The binder covered a largely hydrophobic surface of an archaeal CRISPR-associated exonuclease, Cas4, formed by two helical stretches and neighboring loops, with charged residues at its rim. The binder itself was a 64-residue miniprotein with two helices.

Target sequence: MIRDKITAADLMNYAYCPRIVYFTRVINLPQTKSAKQKKGLEKDFSFKKDTNRNKVIKGKSYDSNLIKKYSISLETEEYATKVDCLLINEKLKEAYPLQLKYAKKPLCGFYKTQKLQLLFEAMLIEKVLKYSVPHGYIKYDLSGDLVKIDLNDRQELFEVIEKVKEIIKKEIFPPATKYKKRLVDNCYRRFY

Starting binder: SEARRELEAQIRSAFRENERALMEALARKDLSPEEKARAIRASAEKSQQLFEQSVEALEALQRQ

Computed backbone of the complex, before any changes:
Amino acid sequence: MIRDKITAADLMNYAYCPRIVYFTRVINLPQTKSAKQKKGLEKDFSFKKDTNRNKVIKGKSYDSNLIKKYSISLETEEYATKVDCLLINEKLKEAYPLQLKYAKKPLCGFYKTQKLQLLFEAMLIEKVLKYSVPHGYIKYDLSGDLVKIDLNDRQELFEVIEKVKEIIKKEIFPPATKYKKRLVDNCYRRFY
Amino acid sequence: SEARRELEAQIRSAFRENERALMEALARKDLSPEEKARAIRASAEKSQQLFEQSVEALEALQRQ
Repeated sequence: MIRDKITAADLMNYAYCPRIVYFTRVINLPQTKSAKQKKGLEKDFSFKKDTNRNKVIKGKSYDSNLIKKYSISLETEEYATKVDCLLINEKLKEAYPLQLKYAKKPLCGFYKTQKLQLLFEAMLIEKVLKYSVPHGYIKYDLSGDLVKIDLNDRQELFEVIEKVKEIIKKEIFPPATKYKKRLVDNCYRRFY
Repeated sequence: SEARRELEAQIRSAFRENERALMEALARKDLSPEEKARAIRASAEKSQQLFEQSVEALEALQRQ
């Protein structure tokens, strides 16, 4: 049994570099205060920008029945996540997670790690809140883009979850990826 | 295996010592902002070394 619950960060780390999952969950590396402080500040900034932008989003594209909720913690026996922004359509009994990124939209449209986070949130929204989640959104604040992401296909989510569980439960040191620098590049995000 | 668990414990201990050293430095009231920034950078550089050393050791153990 996994002592700590699986989070969206575990899946995002796996997609970025599976060896990060080994170091964070098998070795159980500590998180420095500098990395924690920086992460908290980025989250606060994101919430403030979303609040300022609610007027723009509300005025342009959404069904009048949408309810907005922020900072929703969802938890099951095995999984935990925090959804920063959730759009609720009571008429359809649907909910749509919205990710806020202080960044420009990438040329490829969005990153795999960002979709995995939305898929993980969708699974927990369905399990805990009992809404269907056919899609979610990424808002790229620096370019002003709102990207709609289809979330109906859950195969990749379940494959990643099983790989994460395997690393943690069996304490497997995963093989190197072709992106050899990603483990070292992650050091500054954890410690700086 | 026992060898892997011992290596993992050694890796964990090295990273905890690096964290302890950083936290001790940041708790000092007599450090300037520049001195604190240097401590953070030194800790990050040590962490990079520890990741590289840990990967080498884990890969070597796998080849046995």

All structures here were modeled, so every effect on binding is a prediction rather than a measurement. Each step made one or two swaps in the template, the best binder up to that point.

## Step 1

Glu8→Arg and Arg16→Trp changed the first helix. Glu8 had hydrogen-bonded to the target's Tyr22 and rested on Ile27, close to the like-charged Glu171; Arg16 had only grazed the target's Asn28. The mutant was classified as strongly affinity-enhancing in the prediction and became the template.

Arg8 formed a salt bridge with the target's Glu171 and lay against Val26 and Ile27, while Trp16 covered Pro30. The binder's Gln62 lost a hydrogen bond. Relieving charge repulsion and setting a ring against proline could both have helped.

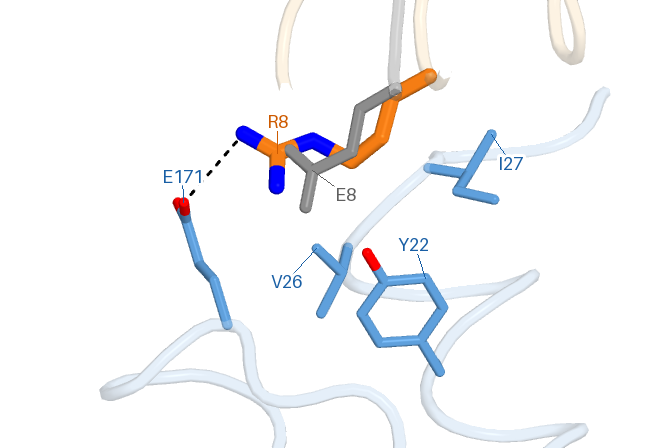
Glu8→Arg, with the old side chain gray, the new one orange, and the target's Tyr22, Val26, Ile27 and Glu171 blue. Only one of the repeated predictions is pictured each time, with dashes for its possible hydrogen bonds; the description keeps to bonds found in a majority of the models.

## Step 2

Phe15→Met replaced a ring that lay on the target's Leu29 and Pro30. With this swap, the binder was expected to bind much less tightly.

Met15 kept only Leu29, the binder shifted, and its Val55 left the target's Phe173. A narrow, flexible chain probably covered the loop less well.

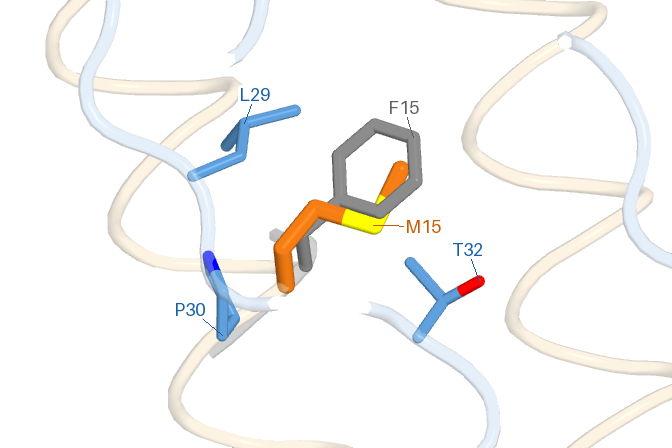
Phe15→Met beside the target's Leu29, Pro30 and Thr32.

## Step 3

Glu19→Lys came with Phe51→Tyr. Glu19 had touched the target's Thr32 and hydrogen-bonded to the Lys33 backbone; Phe51 had sat among the target's Phe23, Val184, Cys187 and Tyr188. Were these swaps adopted, the prediction went, the target would be held far more weakly.

The model found no reliable placement for the binder. Either the charge reversal or a hydroxyl in a greasy pocket could have been responsible.

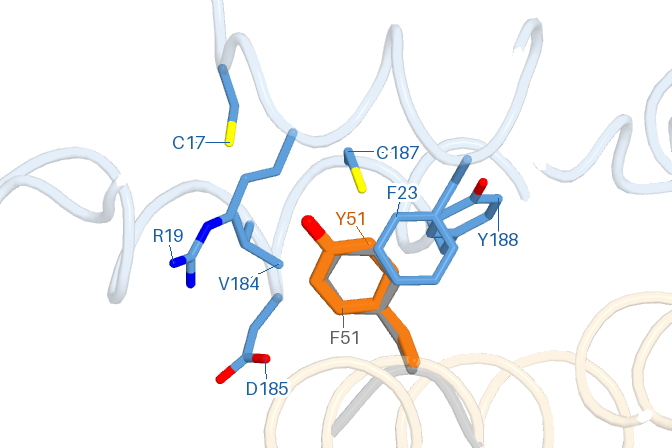
Phe51→Tyr overlaid on the template's pose, near the target's Phe23, Val184, Cys187 and Tyr188.

## Step 4

Ile11→Val shortened a side chain resting on the target's Ile27, and Glu59→Lys replaced the salt-bridge partner of the target's Arg19. The binder bearing both was predicted to engage the target far less tightly than the template did.

Its position was left uncertain. Lysine facing arginine suggested repulsion, though valine may have contributed.

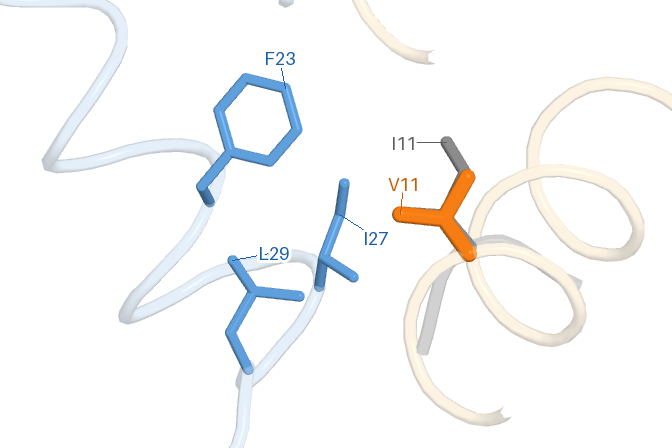
Ile11→Val overlaid on the template's pose, near the target's Phe23, Ile27 and Leu29.

## Step 5

Val55→Tyr and Gln62→Met altered the second helix, where both old residues touched the target's Phe173 and Val55 also met Phe23. As for this pair, the binder ended up binding much worse in the prediction.

No dependable complex emerged. Tyrosine may have crowded valine's space, or the polar end of Gln62 may have been missed.

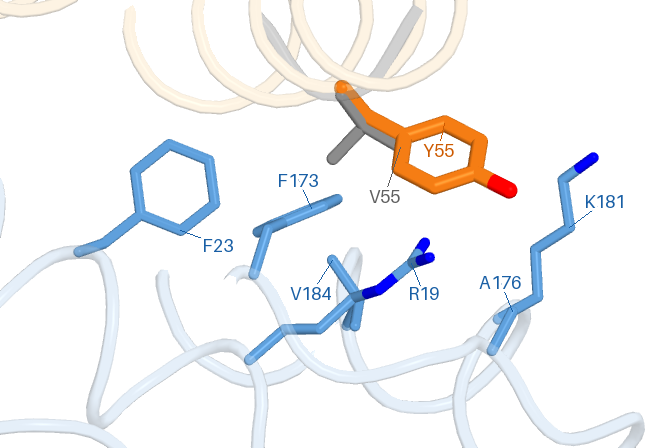
Val55→Tyr overlaid on the template's pose, near the target's Arg19, Phe23 and Phe173.

## Step 6

Leu26→Phe and Gln48→Lys replaced residues that only brushed the target's Gln37 and Asp185, respectively. The mutant's computed classification was affinity-neutral, and the template stayed.

Phe26 found no lasting partner, Lys48 leaned on the target's Val184, and the binder's Gln62 regained its hydrogen bond to the Phe173 backbone. Both swapped positions seemed peripheral in this pose.

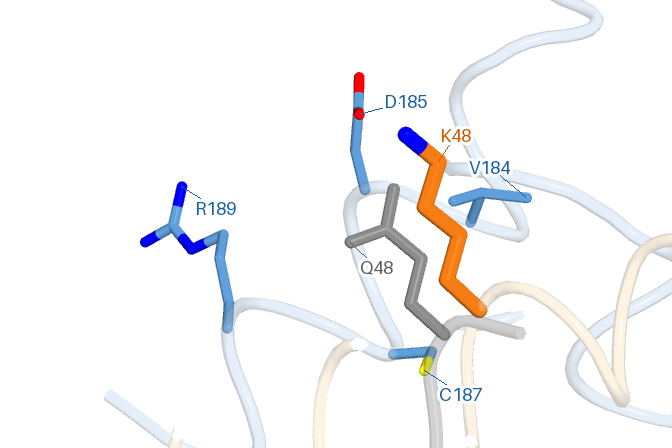
Gln48→Lys beside the target's Val184, Asp185, Cys187 and Arg189.

## Step 7

Gln62→Phe changed a residue lying against the target's Phe173. With it, the binder was expected to bind far less tightly.

The binder could not be placed with confidence. Losing a hydrogen-bonding group may have mattered, but the template's contacts did not explain so large a drop.

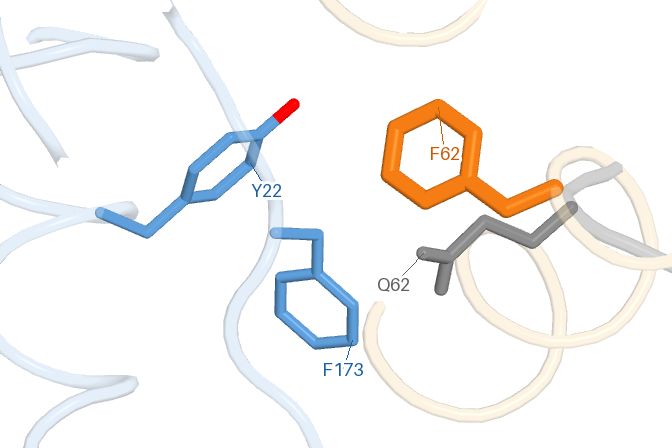
Gln62→Phe overlaid on the template's pose, near the target's Tyr22 and Phe173.

## Step 8

Ile11→Val returned, now with Gln48→Met. Ile11 had rested on the target's Ile27, and Gln48 had skimmed Asp185. If both were adopted, the target was predicted to be held more weakly.

Val11 still reached the target's Ile27, and Met48 met Val184. The binder's Glu19 moved from Thr32 to Pro30, and its Gln62 bonded to the Phe173 backbone. These contacts offered no clear cause. Since valine allowed a defined pose here, Lys59 looked the likelier problem in step 4.

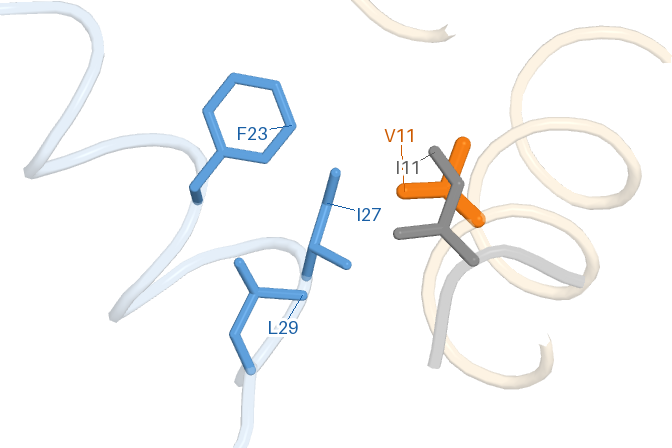
Ile11→Val beside the target's Phe23, Ile27 and Leu29.

## Step 9

Phe51→Pro replaced the ring in the pocket by the target's Phe23 and Cys187, and Glu59→Asp shortened the partner of the target's Arg19. The binder carrying them was modeled as engaging the target much less tightly than the template did.

Asp59 kept the salt bridge, but Pro51 hardly reached Phe23. An emptied pocket and a proline-strained helix were plausible causes, though aspartate's share was unknown.

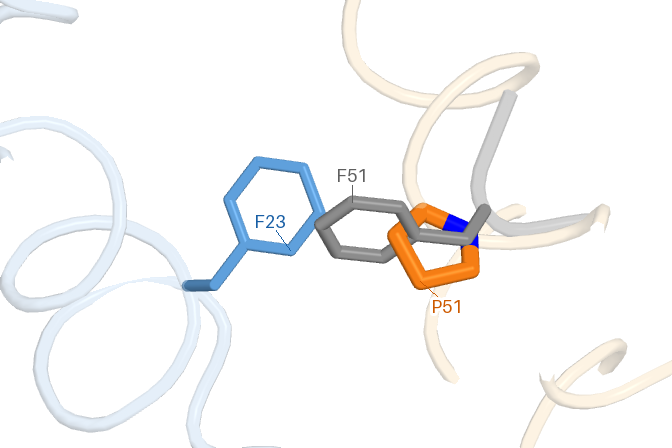
Phe51→Pro beside the target's Phe23, with the old binder overlaid on the new pose.

## Step 10

Glu59→Pro changed the residue paired with the target's Arg19. As for this swap, the binder ended up with far worse predicted binding.

No trustworthy pose was found. Proline removed the negative charge and, lacking a backbone NH, may also have disturbed the helix.

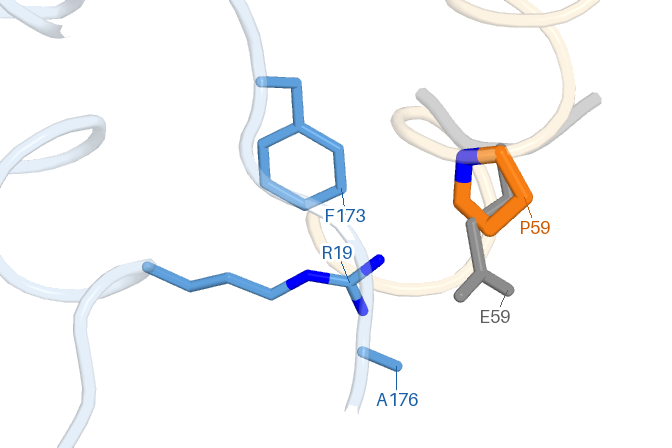
Glu59→Pro overlaid on the template's pose, near the target's Arg19, Phe173 and Ala176.

## Step 11

Leu22→Lys came with Glu59→Asn. Leu22 had grazed the target's Ser34, and Glu59 had paired with the target's Arg19. The prediction classified this mutant as affinity-reducing.

The binder shifted, its Lys22 just reaching the target's Thr32 and its Glu19 picking up Pro30. Asn59 hydrogen-bonded to the target's Arg19, probably an incomplete substitute for a salt bridge, although Lys22 could also have had an effect.

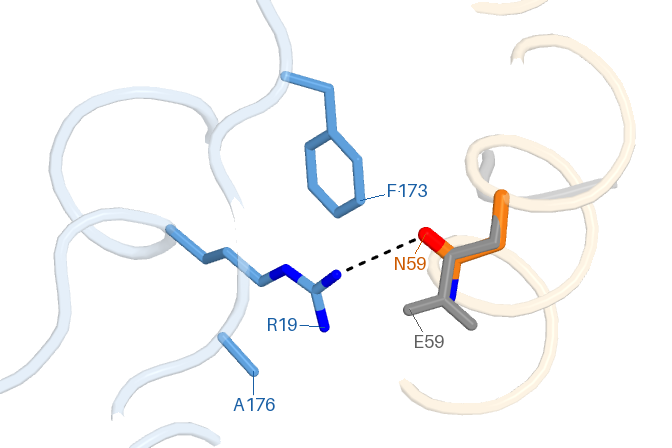
Glu59→Asn beside the target's Arg19, Phe173 and Ala176.

## Step 12

Glu59→Ala cut the partner of the target's Arg19 back to a methyl group. With alanine there, the binder was expected to bind much less tightly.

The model settled on no convincing arrangement. Alanine suits helices, so the missing salt bridge was a likelier cause than backbone damage.

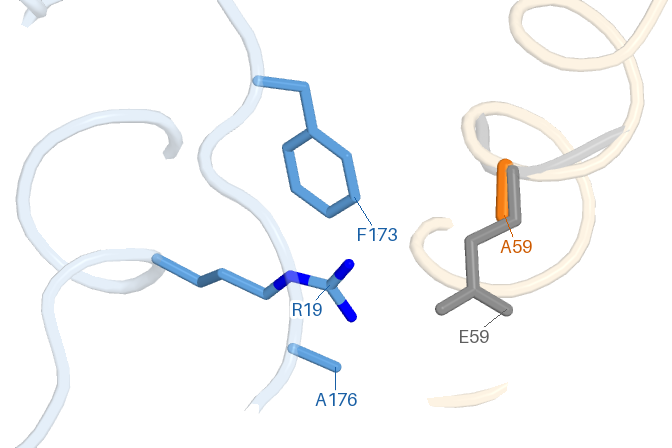
Glu59→Ala overlaid on the template's pose, near the target's Arg19, Phe173 and Ala176.

## Step 13

Phe51→Met replaced the ring among the target's Phe23, Val184, Cys187 and Tyr188. Were it adopted, the model indicated, the target would be held far more tightly, and this variant became the template.

Met51 nestled against the target's Phe23, Leu183 and Cys187. Elsewhere, the binder's Trp16 hydrogen-bonded to the target's Asn28 backbone, its Glu19 reached Pro30, and its Ser43 met Phe191. A flexible hydrophobic chain probably filled the pocket while letting both helices seat better.

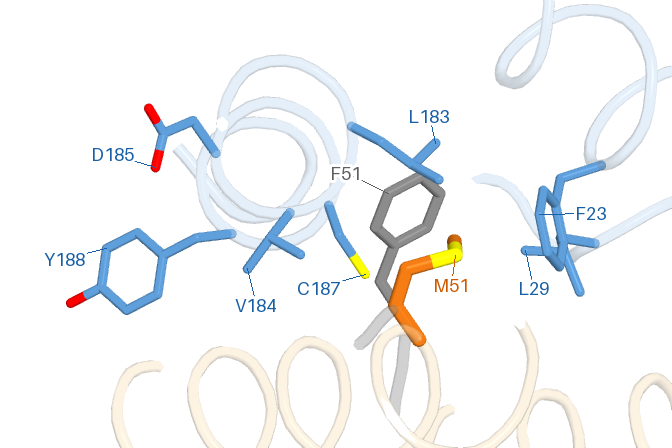
Phe51→Met beside the target's Phe23, Leu183, Val184, Cys187 and Tyr188.

## Step 14

Glu19→Asp shortened a residue lying on the target's Pro30 and Thr32, and Ser54→Pro replaced one against Phe23. The binder bearing both was predicted to engage the target far less tightly than the new template did.

Its placement was unreliable. Proline may have kinked the second helix, and aspartate may have fallen short of the target's loop.

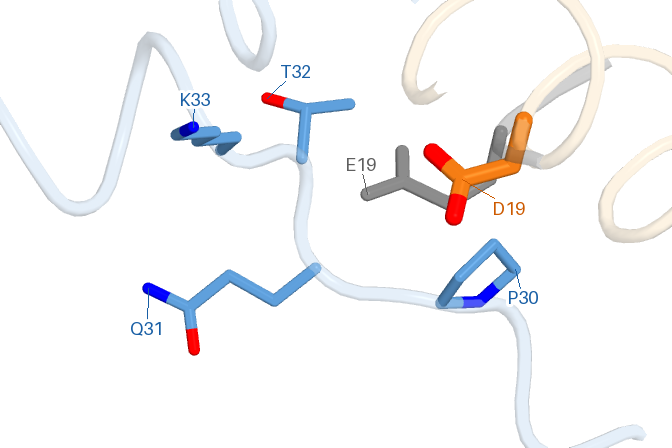
Glu19→Asp overlaid on the template's pose, near the target's Pro30, Gln31, Thr32 and Lys33.

## Step 15

Ser43→Thr came with Leu58→Ile. Ser43 had touched the target's Phe191, and Leu58 the target's Tyr22, Phe23 and Phe173. As for these swaps, the binder ended up binding about as well as before in the model, and the template stayed.

Thr43 kept Phe191, while Ile58 lost only Tyr22. The binder's Glu19 gained the target's Phe191 and a salt bridge to Arg190, but its Trp16 lost the Asn28 hydrogen bond. Gains and losses apparently balanced.

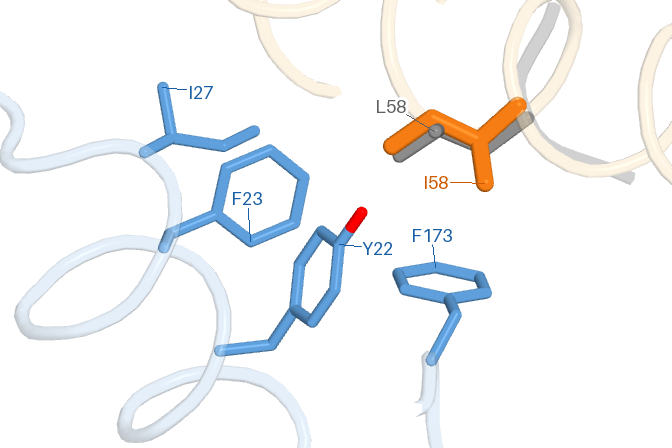
Leu58→Ile beside the target's Tyr22, Phe23, Ile27 and Phe173.

## Step 16

Glu59→Gln kept the shape of the residue paired with the target's Arg19 but removed its charge. The mutant was computed to be strongly affinity-reducing.

Gln59 scarcely reached the target's Arg19 and Phe173. The binder shifted: its Leu22 and Ser43 left the target's Phe191 and its Ile40 left Tyr192, while Ser47 and Gln48 met Tyr192 and Met51 met Tyr188. The charge thus appeared to anchor the whole pose.

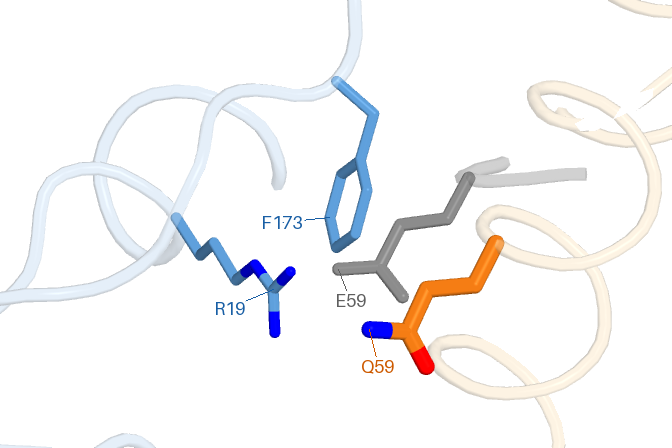
Glu59→Gln beside the target's Arg19 and Phe173.

## Step 17

Phe15→Gly came with Gln62→Tyr. Phe15 had covered the target's Leu29 and Pro30; Gln62 had lain on Phe173 and hydrogen-bonded to its backbone. With both swaps, the binder was expected to bind less tightly.

Gly15 made only glancing contact, and the binder's Arg12, Glu19 and Ile40 also lost packing. Tyr62 stayed on the target's Phe173 and hydrogen-bonded to Tyr22 and the Glu171 backbone. Those bonds may have partly offset the missing ring at 15, and they suggested that bulk alone was not the trouble with Phe62.

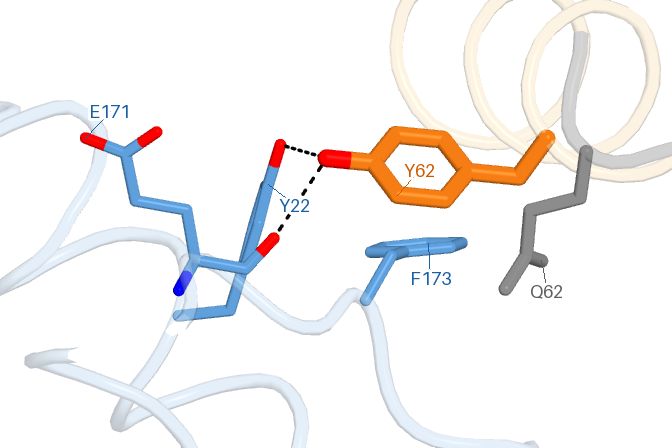
Gln62→Tyr beside the target's Tyr22, Glu171 and Phe173.

## Step 18

Ser43→Asn enlarged a residue resting on the target's Phe191. Should it be adopted, the prediction ran, the target would be held more weakly.

Asn43 made no stable contact. The binder's Ser47 also left the target's Phe191, its Ile40 left Tyr192, and its Arg8 packed less against Glu171. The amide probably fitted the aromatic surface less well than compact serine or threonine.

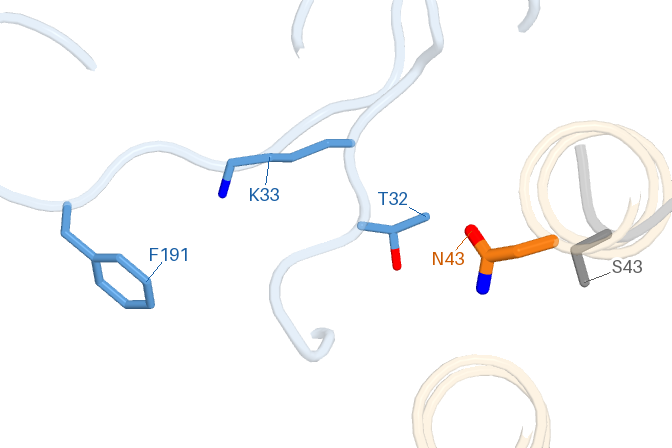
Ser43→Asn beside the target's Thr32, Lys33 and Phe191.

## What the target favored

The best design came from step 13 and carried Glu8→Arg, Arg16→Trp and Phe51→Met. It was predicted to bind far better than the starting binder, with a confidently modeled interface.

Final binder: SEARRELRAQIRSAFWENERALMEALARKDLSPEEKARAIRASAEKSQQLMEQSVEALEALQRQ

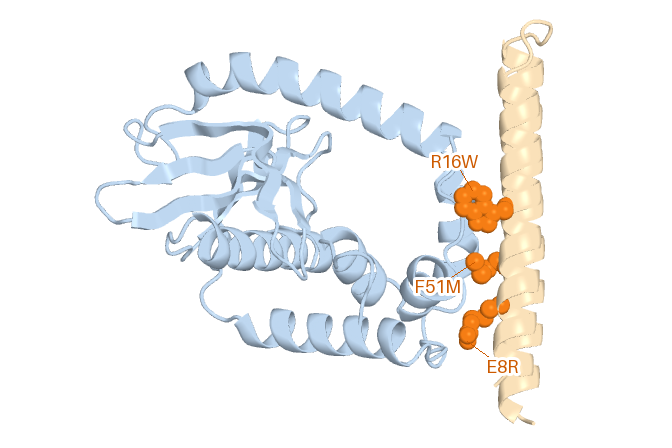
The final complex, with the target pale blue, the binder pale orange, and the side chains that differ from the start as orange spheres.

On the binder's first helix, the predictions favored Arg8 facing the target's Glu171 and Trp16 on Pro30, though these were only tested together. Phe15's ring covered the target's Leu29 and Pro30, with the binder's Ile11 and Arg12 on Ile27 and its Glu19 along the loop.

On the second helix, they favored flexible, hydrophobic Met51 in the pocket formed by the target's Phe23, Leu183 and Cys187, and aliphatic residues at 55 and 58 against Phe23 and Phe173. They also favored a compact residue at 43 against the target's Phe191, a hydrogen-bonding one at 62 near Phe173, and above all negatively charged Glu59 opposite the target's Arg19.

The changes to avoid, by these predictions, were removing the charge at binder position 59 or the ring at 15, and introducing asparagine at 43 or phenylalanine at 62. Every variant with a new proline in the second helix also fared much worse, though each carried another possible cause.